A proline stands where a loop enters a helix on the target, a VOC family protein from Halobacteria. Around it lie phenylalanines, glutamines, glutamates and an arginine, the surface that a nanobody is modelled against here. All structures and outcomes below are computed predictions, not experimental findings.

Target, possibly one domain of the protein: MDLELSTIDHIGAPTWDAATAATFFERLGVPIVHEETVTEFNIHAVFLDFDGVFLEFLEPTGEGPAKTFLERHGPGFQHLAYRVPDIDAAMAALGGEGVRFQTEDPVTGVGDSRVVFVEEADTAGFQTELVERTAPVGGKE

Starting nanobody: QVQLVESGGGLVQAEGSLRLSCLVSGDVSGYNFLGWYRQAPGKQREFVARIELLFGPDYADSVRGRFTISKDNSKKTLYLQMGSLQPEDTAVYYCRLLTKDDYWGQGTQVTVSS

In silico complex, binder last:
């Protein structure tokens, strides 16, 4: 598989209180660059910019994976997102190697991104996201 | 418009097996979970099994080990394989899809005779 120049996009971390969690990192000089409610996943997301790699705090607004994670595990790191230049091409290439995805097509994520999660069994139980961005998170960087 | 259509219900003897299907049609851009619920006469609707985004399958204790939930994304179909059926499994079985909206199918009757 040849994925063109790509990087870790973000680490997703469910929390009951994204504002308090983010404040700690703001004290360290890590800026909050974006906040968004994503109704498709029933979350409010807060993105902190660790020099181009984001920490995404996920506060649940209803039923969904973030709430389930918190109820079972408490606050913690849930998923790692790998940024790809062309998510359709990445899905086709990985699919050709037998990798499965949790949805048939990419869905809309934070910042009008396109995202898909890999089937957990295909990554030894780690939650892995592929994300395609056409603009920087926060719009100005 | 999203629609859920269940099929595969019917009459079966105790210890028998059935496979339920739920066809998901319409514009669905993603989901939080897909699942099966059931309602026996005079009882409240209860959870049976689900596949939740970012989690593997989860089952009610009463069916764990006897029922298997699965999905086929290319066919847009959710399945429930029911084994070792008992009369207390008799119910209308409903498919549920949770996105930002909460969708339910019409239900399919499963009747397990003693």
């Amino acid at each position: 598989m040849d994925l063109e120049l790509s990087t870790i996009d973000h680490i997703g971390a469910p929390t009951w209180d994204a504002a308090t969690a983010a404040t700690f990192f703001e004290r360290l000089g890590v800026p909050i660059v974006h906040e968004e409610t994503v109704t498709e996943f029933n979350i409010h997301a807060v993105f902190l910019d660790f020099d181009g790699v984001f920490l995404e705090f996920l506060e649940p607004t209803g039923e969904g994976p973030a709430k389930t994670f918190l109820e079972r595990h408490g606050p913690g790191f849930q998923h790692l997102a790998y940024r790809v230049p062309d998510i359709d091409a990445a899905m086709a290439a990985l699919g050709g190697e037998g990798v499965r995805f949790q949805t048939e097509d990419p869905v809309t994520g934070v910042g009008d991104s396109r995202v898909v999660f890999v089937e957990e069994a295909d990554t030894a139980g780690f939650q892995t996201e592929l994300v395609e961005r056409t603009a920087p998170v926060g719009g100005k960087e | 418009q999203v629609q859920l259509v269940e099929s595969g219900g019917g009459l079966v003897q105790a210890e028998g097996s059935l496979r339920l299907s739920c066809l998901v049609s319409g514009d669905v851009s993603g989901y939080n979970f897909l699942g099966w619920y059931r309602q026996a006469p005079g009882k409240q609707r209860e959870f049976v099994a689900r596949i939740e985004l970012l989690f593997g399958p989860d089952y009610a204790d009463s069916v764990r080990g006897r029922f298997t939930i699965s999905k086929d994304n290319s066919k847009k179909t959710l399945y429930l394989q029911m084994g070792s059926l008992q009369p207390e499994d008799t119910a209308v079985y409903y498919c549920r899809l949770l996105t930002k909206d909460d969708y339910w199918g019409q239900g399919t009757q499963v009747t397990v005779s003693s």

Numbering runs sequentially along each chain, not by an antibody scheme. Each design makes a replacement in the template, the best binder so far, and is compared with it.

## Design 1: Asp58→Glu

Binder Asp58, in CDR2, forms a salt bridge with the target's helical Arg72. Does Asp58→Glu damage the interface?

Result: No, predicted binding holds. Glutamate keeps the bridge, while binder Glu52 loses touch with target Pro65. The preserved charge probably makes the extra length tolerable here. The template stays.

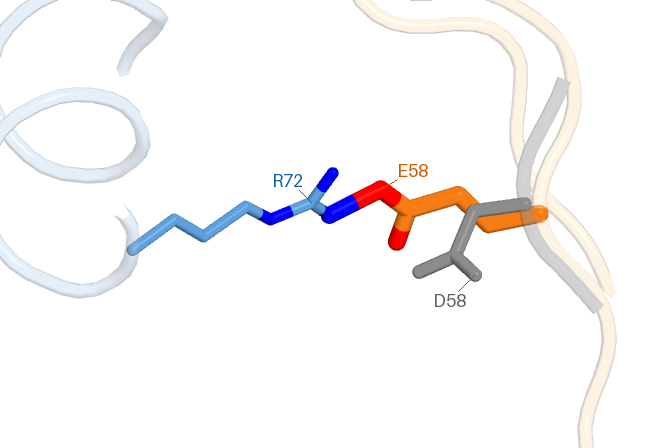
Asp58→Glu beside target Arg72, with the old side chain gray, the new one orange and target residues blue. Each close-up shows one of several predicted models, with close polar atoms joined by dashes; the text goes by what most predictions agree on, which may be fewer bonds.

## Design 2: Asp58→Phe

Does Asp58→Phe, which puts an aromatic ring in place of the acid paired with target Arg72, affect binding?

Result: It seems to: predicted binding weakens, and the template stays. No reliable bound arrangement emerges. A ring can lie against arginine but cannot form a salt bridge, which may explain the loss.

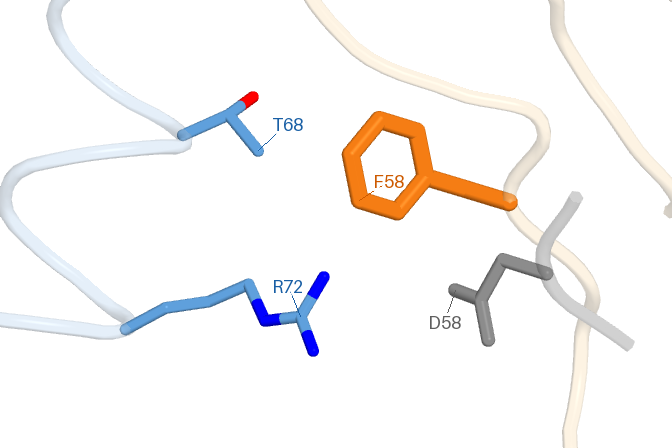
Asp58→Phe with target Thr68 and Arg72.

## Design 3: Asn32→Tyr

Binder Asn32, in CDR1, hydrogen-bonds to the backbone of target Glu40 and rests against Phe41, Gly64 and Pro65. Is it true that Asn32→Tyr leaves binding unaffected?

Result: No, predicted binding drops sharply, and the replacement is discarded. The variant's placement is uncertain. Tyrosine's long, rigid side chain may be too large for the space between these residues.

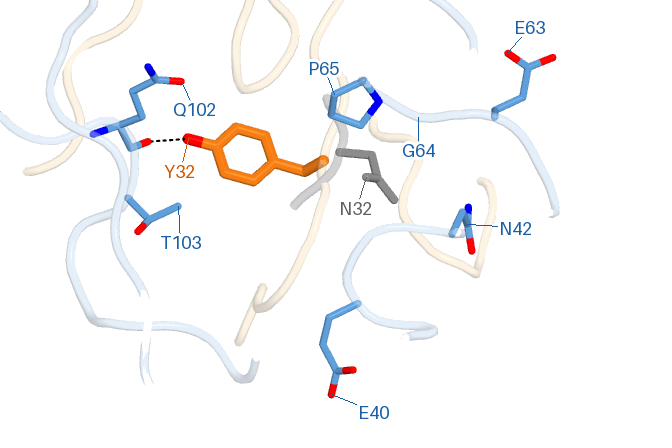
Asn32→Tyr with target Glu40, Asn42, Glu63, Gly64, Pro65, Gln102 and Thr103.

## Design 4: Leu54→Asp

Binder Leu54, in CDR2, nestles among target Pro65, Gln78, Phe117 and Gln127, and its backbone hydrogen-bonds to Gln102 and Gln127. Would Leu54→Asp be a step backward?

Result: Yes, modelled binding worsens greatly, with no dependable docking. Aspartate offers less nonpolar surface, and burying its charge beside a proline and a phenylalanine is probably costly. Leucine stays.

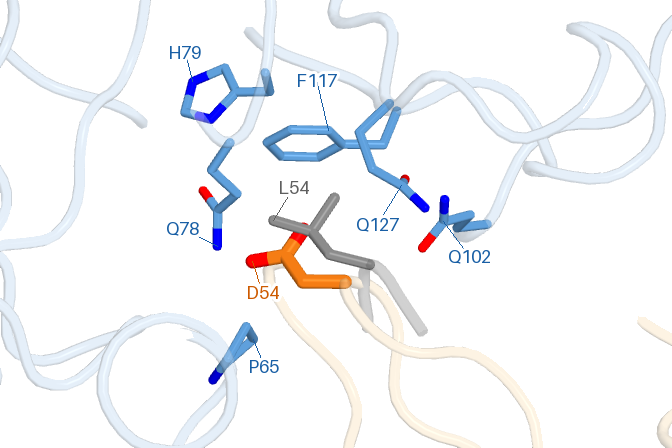
Leu54→Asp, laid onto the template's pose, with target Pro65, Gln78, His79, Gln102, Phe117 and Gln127.

## Design 5: Arg50→Lys

Binder Arg50, in CDR2, sits near target Arg72, positive beside positive. How does Arg50→Lys rate as a modification?

Result: Most likely neutral for predicted binding. Lysine only grazes target Thr68. It keeps the positive charge and gains no firm contact, which may be why little changes. The template keeps arginine.

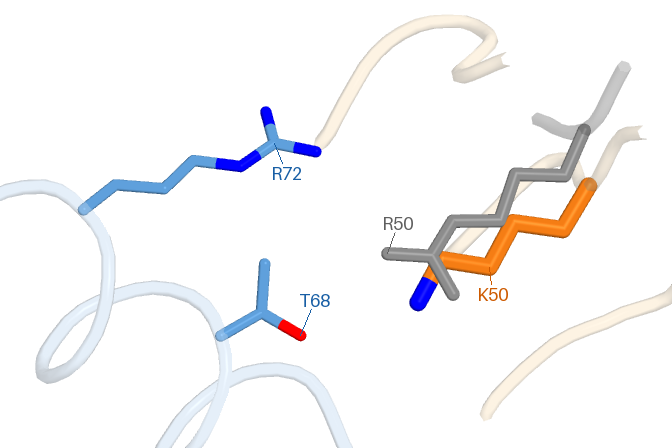
Arg50→Lys with target Thr68 and Arg72.

## Design 6: Tyr31→Lys

Binder Tyr31, in CDR1, lies along a target loop, touching Thr103 and hydrogen-bonding to the backbone of Gln102. Does Tyr31→Lys damage the interface?

Result: Yes, predicted binding suffers badly, and tyrosine stays. The complex cannot be modelled with confidence. A flexible, charged chain may be a poor substitute for the ring, either against the target or in shaping CDR1.

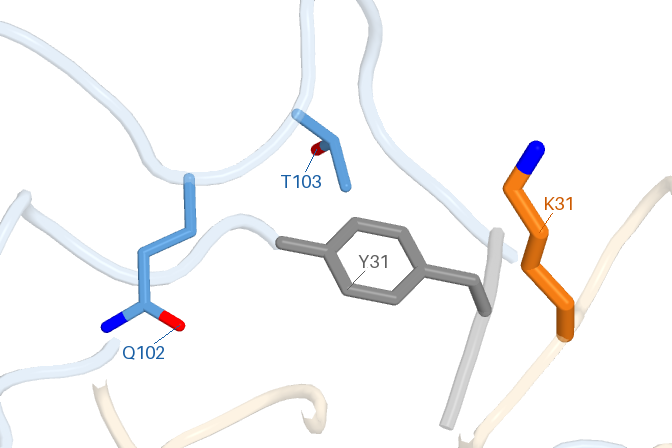
Tyr31→Lys with target Gln102 and Thr103.

## Design 7: Asn32→Leu

Binder Asn32 still bonds to the target's Glu40 backbone, beside Phe41, Gly64 and Pro65. Does Asn32→Leu affect binding?

Result: It seems to: predicted binding improves, and this design becomes the template. Leucine settles against target Phe41 and Asn42 without the hydrogen bond. Binder Glu52 parts from target Pro65, and binder Leu53 from target Phe117. Leucine is close to asparagine in size but nonpolar, so it plausibly suits Phe41 while avoiding tyrosine's bulk.

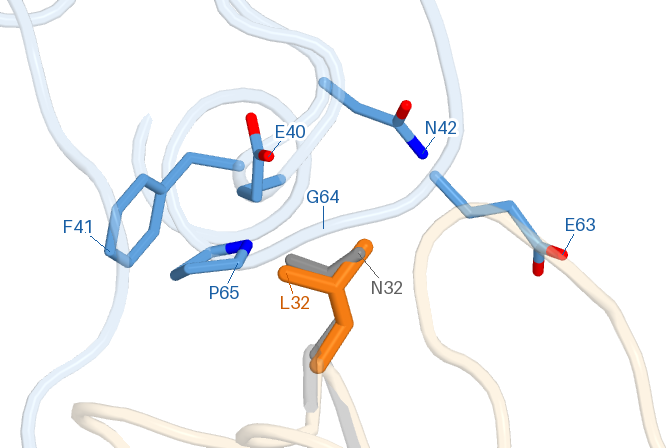
Asn32→Leu with target Glu40, Phe41, Asn42, Glu63, Gly64 and Pro65.

## Design 8: Asp58→Glu

With Leu32 in place, binder Asp58 still pairs with target Arg72. Is it true that Asp58→Glu leaves this template's binding unaffected?

Result: Yes, predicted binding is essentially unchanged. Glutamate again makes the salt bridge, so this arrangement apparently has room for either acid. Aspartate is retained.

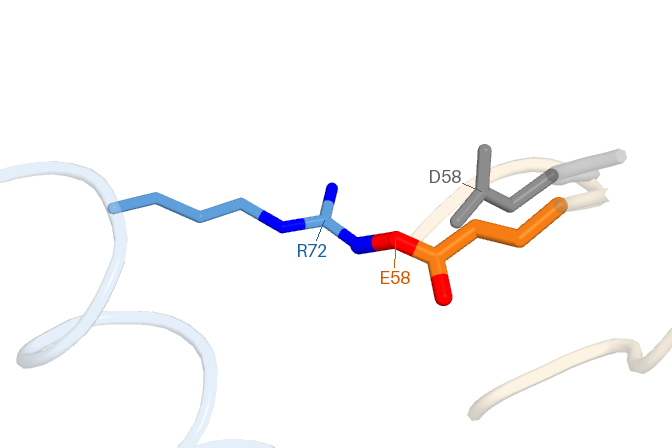
Asp58→Glu in the Leu32 template, with target Arg72.

## Design 9: Leu53→Trp

Binder Leu53, in CDR2, fits against target Phe41, Pro65 and Gln102. Would Leu53→Trp be a step backward?

Result: Yes, a large one for predicted binding, and leucine stays. No convincing bound position is found. Tryptophan is also hydrophobic, so the likelier problem is that its double ring overfills the space.

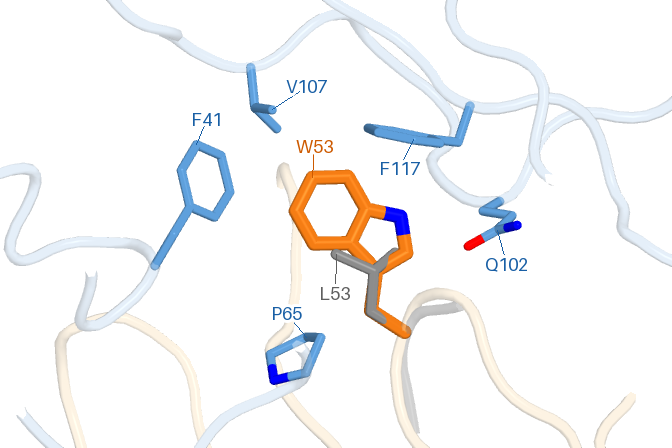
Leu53→Trp with target Phe41, Pro65, Gln102, Val107 and Phe117.

## Design 10: Gly30→Phe

Binder Gly30, in CDR1, only brushes target Thr103 and Val107. How does Gly30→Phe rate?

Result: Most likely neutral for predicted binding, so the template stays. The ring reaches target Glu40, Phe41, Thr103 and Val107, and binder Arg50 gains a hydrogen bond to target Thr68. However, binder Tyr31 leaves target Thr103, and both it and framework Lys71 lose their bonds to the target's Gln102 backbone. Gains and losses may cancel.

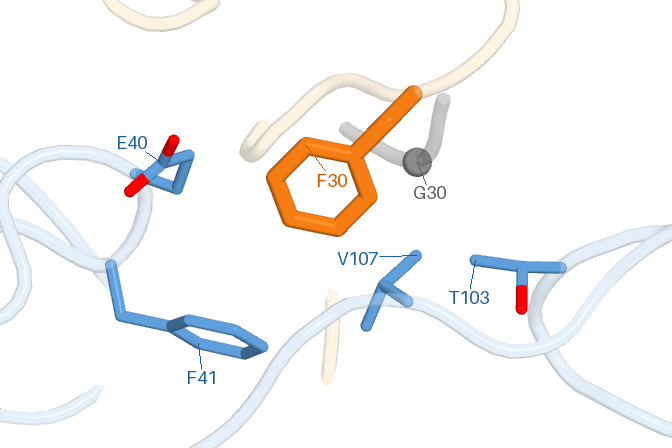
Gly30→Phe with target Glu40, Phe41, Thr103 and Val107.

## Design 11: Glu52→Val

Binder Glu52, in CDR2, touches and hydrogen-bonds to target Thr68. Does Glu52→Val damage the interface?

Result: No, it benefits predicted binding, and the template now carries Asn32→Leu/Glu52→Val. Valine contacts target Pro65 and Thr68. Binder Leu32 also reaches Pro65, while binder Arg50 bonds to Thr68 and forms a salt bridge with target Glu63. Binder Leu54 and Phe55 lose touch with Pro65, and Leu54 loses its backbone bond to target Gln127.

A compact nonpolar group probably suits the proline ring and threonine methyl better than an acid does. Removing Glu52 may also free Arg50 to engage the target.

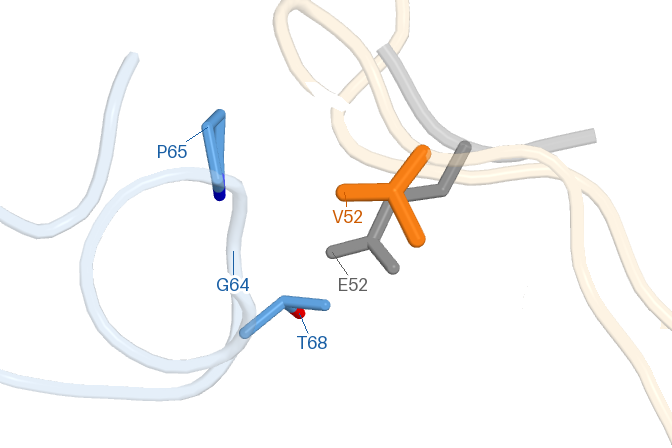
Glu52→Val with target Gly64, Pro65 and Thr68.

## Design 12: Gly30→Phe

In the Val52 template, binder Gly30 still makes only glancing contact with target Thr103 and Val107. Does Gly30→Phe affect binding here?

Result: It seems to: predicted binding improves, and Phe30 joins the template. The ring lies against target Glu40, Phe41 and Val107, and binder Leu32 gains target Gly64. Binder Tyr31 loses its contacts with target Gln102 and Thr103, so these appear dispensable once the ring is present.

Phenylalanine probably helps by covering nonpolar surface that glycine leaves open. Its earlier neutral showing suggests that the benefit depends on Val52, though the contacts do not settle why.

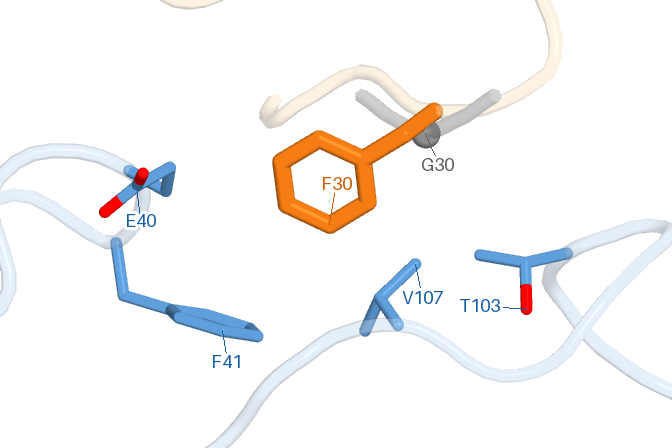
Gly30→Phe in the Val52 template, with target Glu40, Phe41, Thr103 and Val107.

## Design 13: Asp58→Glu

Binder Asp58 now rests against target Thr68 as well as pairing with Arg72. Is it true that Asp58→Glu leaves binding unaffected in this setting?

Result: No, predicted binding drops steeply, with no trustworthy placement, and aspartate stays. Glutamate is tolerated in the earlier templates, so charge cannot be the whole story. A closer fit against Thr68 may leave no room for the extra carbon, but this is tentative.

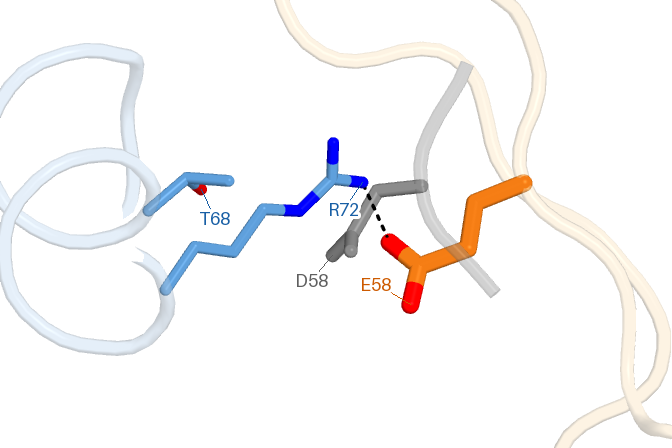
Asp58→Glu in the Phe30 template, with target Thr68 and Arg72.

## Design 14: Arg96→Gly

Binder Arg96, in CDR3, forms a salt bridge with Glu63 on a target loop. Would Arg96→Gly be a step backward?

Result: Yes, predicted binding worsens greatly, and arginine stays. Glycine makes no lasting contact with the target. Binder Arg50 also loses its bond to target Thr68, and binder Leu54 parts from target His79. The charge pair probably steadies the wider interface, although glycine may loosen CDR3 too.

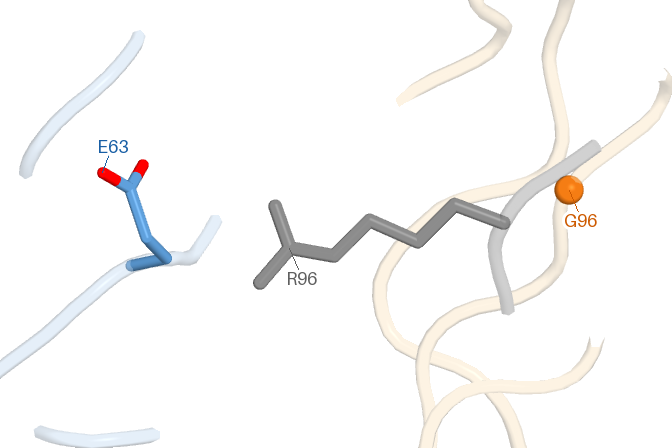
Arg96→Gly with target Glu63.

## Design 15: Phe55→Ile

Binder Phe55, in CDR2, lies along the target helix at Thr68, Phe69 and Arg72. How does Phe55→Ile rate?

Result: Most likely harmful to predicted binding, so it is not kept. Isoleucine retains target Thr68 and Phe69 but misses Arg72. The flat ring's reach and its attraction to the arginine's charge probably add something that hydrophobicity alone cannot.

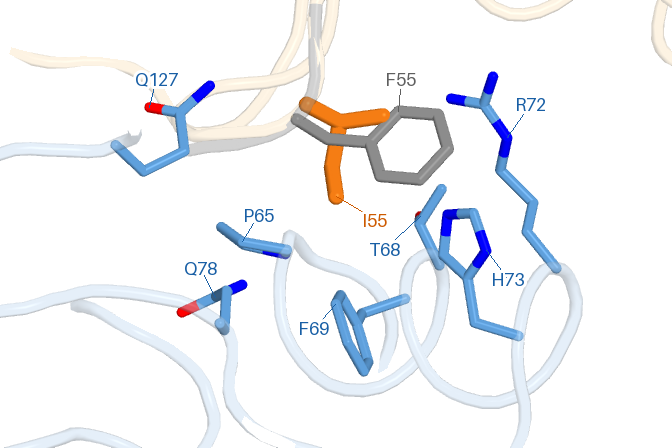
Phe55→Ile with target Pro65, Thr68, Phe69, Arg72, His73, Gln78 and Gln127.

## Design 16: Gly56→Trp

Binder Gly56, in CDR2, scarcely meets target Glu120. Does Gly56→Trp damage the interface?

Result: Yes, predicted binding suffers severely, and glycine stays. Tryptophan contacts target Phe69 and Gln127 and hydrogen-bonds to the Gly125 backbone, but the nanobody shifts. Binder Leu53, Leu54 and Asp58 lose contact with target Pro65, Gln78 and Thr68, respectively. The new bulk seems to pry CDR2 out of place.

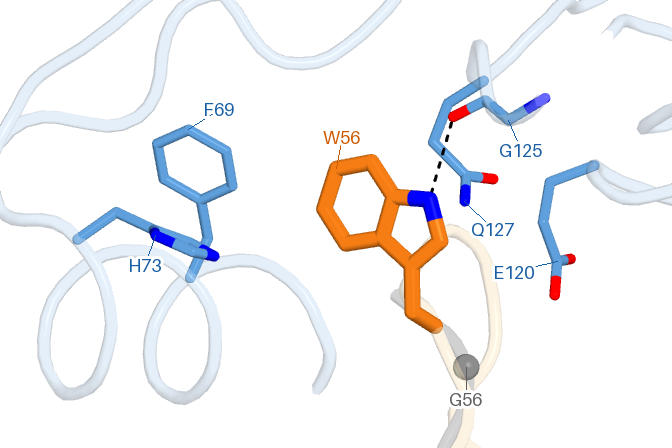
Gly56→Trp with target Phe69, His73, Glu120, Gly125 and Gln127.

## Design 17: Phe33→His

Binder Phe33, in CDR1, leans against target Glu63. Does Phe33→His affect binding?

Result: It seems to: predicted binding weakens greatly, and the template stays. The variant has no well-defined position on the target. The lost contact hardly explains so large an effect; the smaller, more polar ring may support neighbouring binder side chains less well.

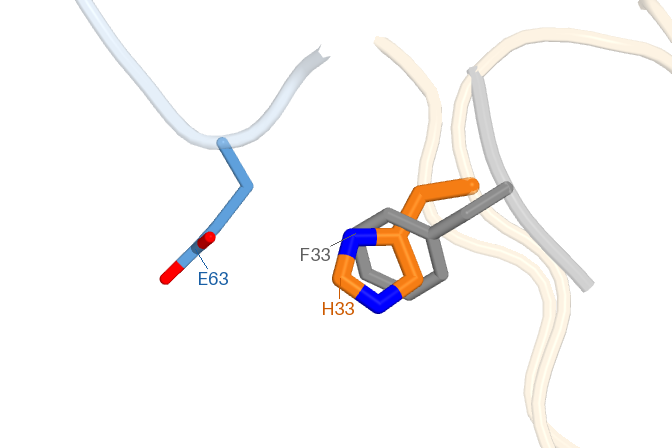
Phe33→His with target Glu63.

## What the predictions favor

The best design overall is design 12, carrying Gly30→Phe/Asn32→Leu/Glu52→Val. Its predicted binding is far better than the starting nanobody's, though the modelled interface is only moderately certain.

Final nanobody: QVQLVESGGGLVQAEGSLRLSCLVSGDVSFYLFLGWYRQAPGKQREFVARIVLLFGPDYADSVRGRFTISKDNSKKTLYLQMGSLQPEDTAVYYCRLLTKDDYWGQGTQVTVSS

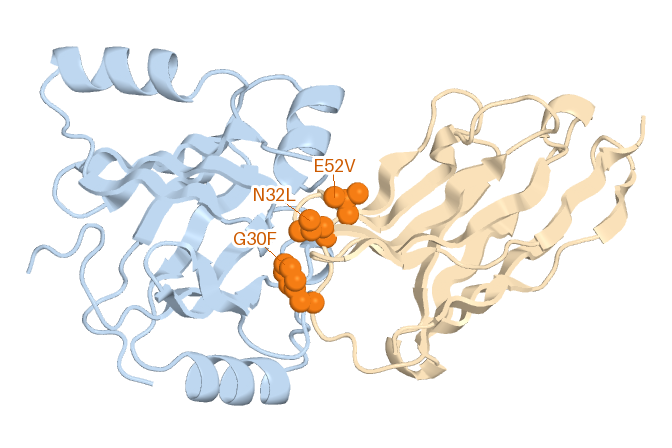
The final complex, with the target pale blue, the binder pale orange and the side chains that differ from the start as orange spheres.

The predictions favor closely fitting nonpolar side chains around target Phe41, Pro65 and Phe117: leucines at binder positions 32, 53 and 54, and valine at 52. Aromatic rings suit the flanks, with binder Phe30 over target Phe41 and Val107, and binder Phe55 along Thr68, Phe69 and Arg72. Binder Tyr31 and Phe33 are also preferred to the alternatives tried, for less clear reasons.

Charge pairs complete the modelled interface. Target Glu63 is best met by binder Arg96, and target Arg72 by an acid at binder position 58, specifically the shorter aspartate in the final design.

The predictions argue against large rings at binder positions 32, 53 and 56, an acid at 52 or 54, and removing either salt bridge. They also caution against assuming that a replacement behaves alike in every template, since its effect at positions 30 and 58 changes with the rest of the binder.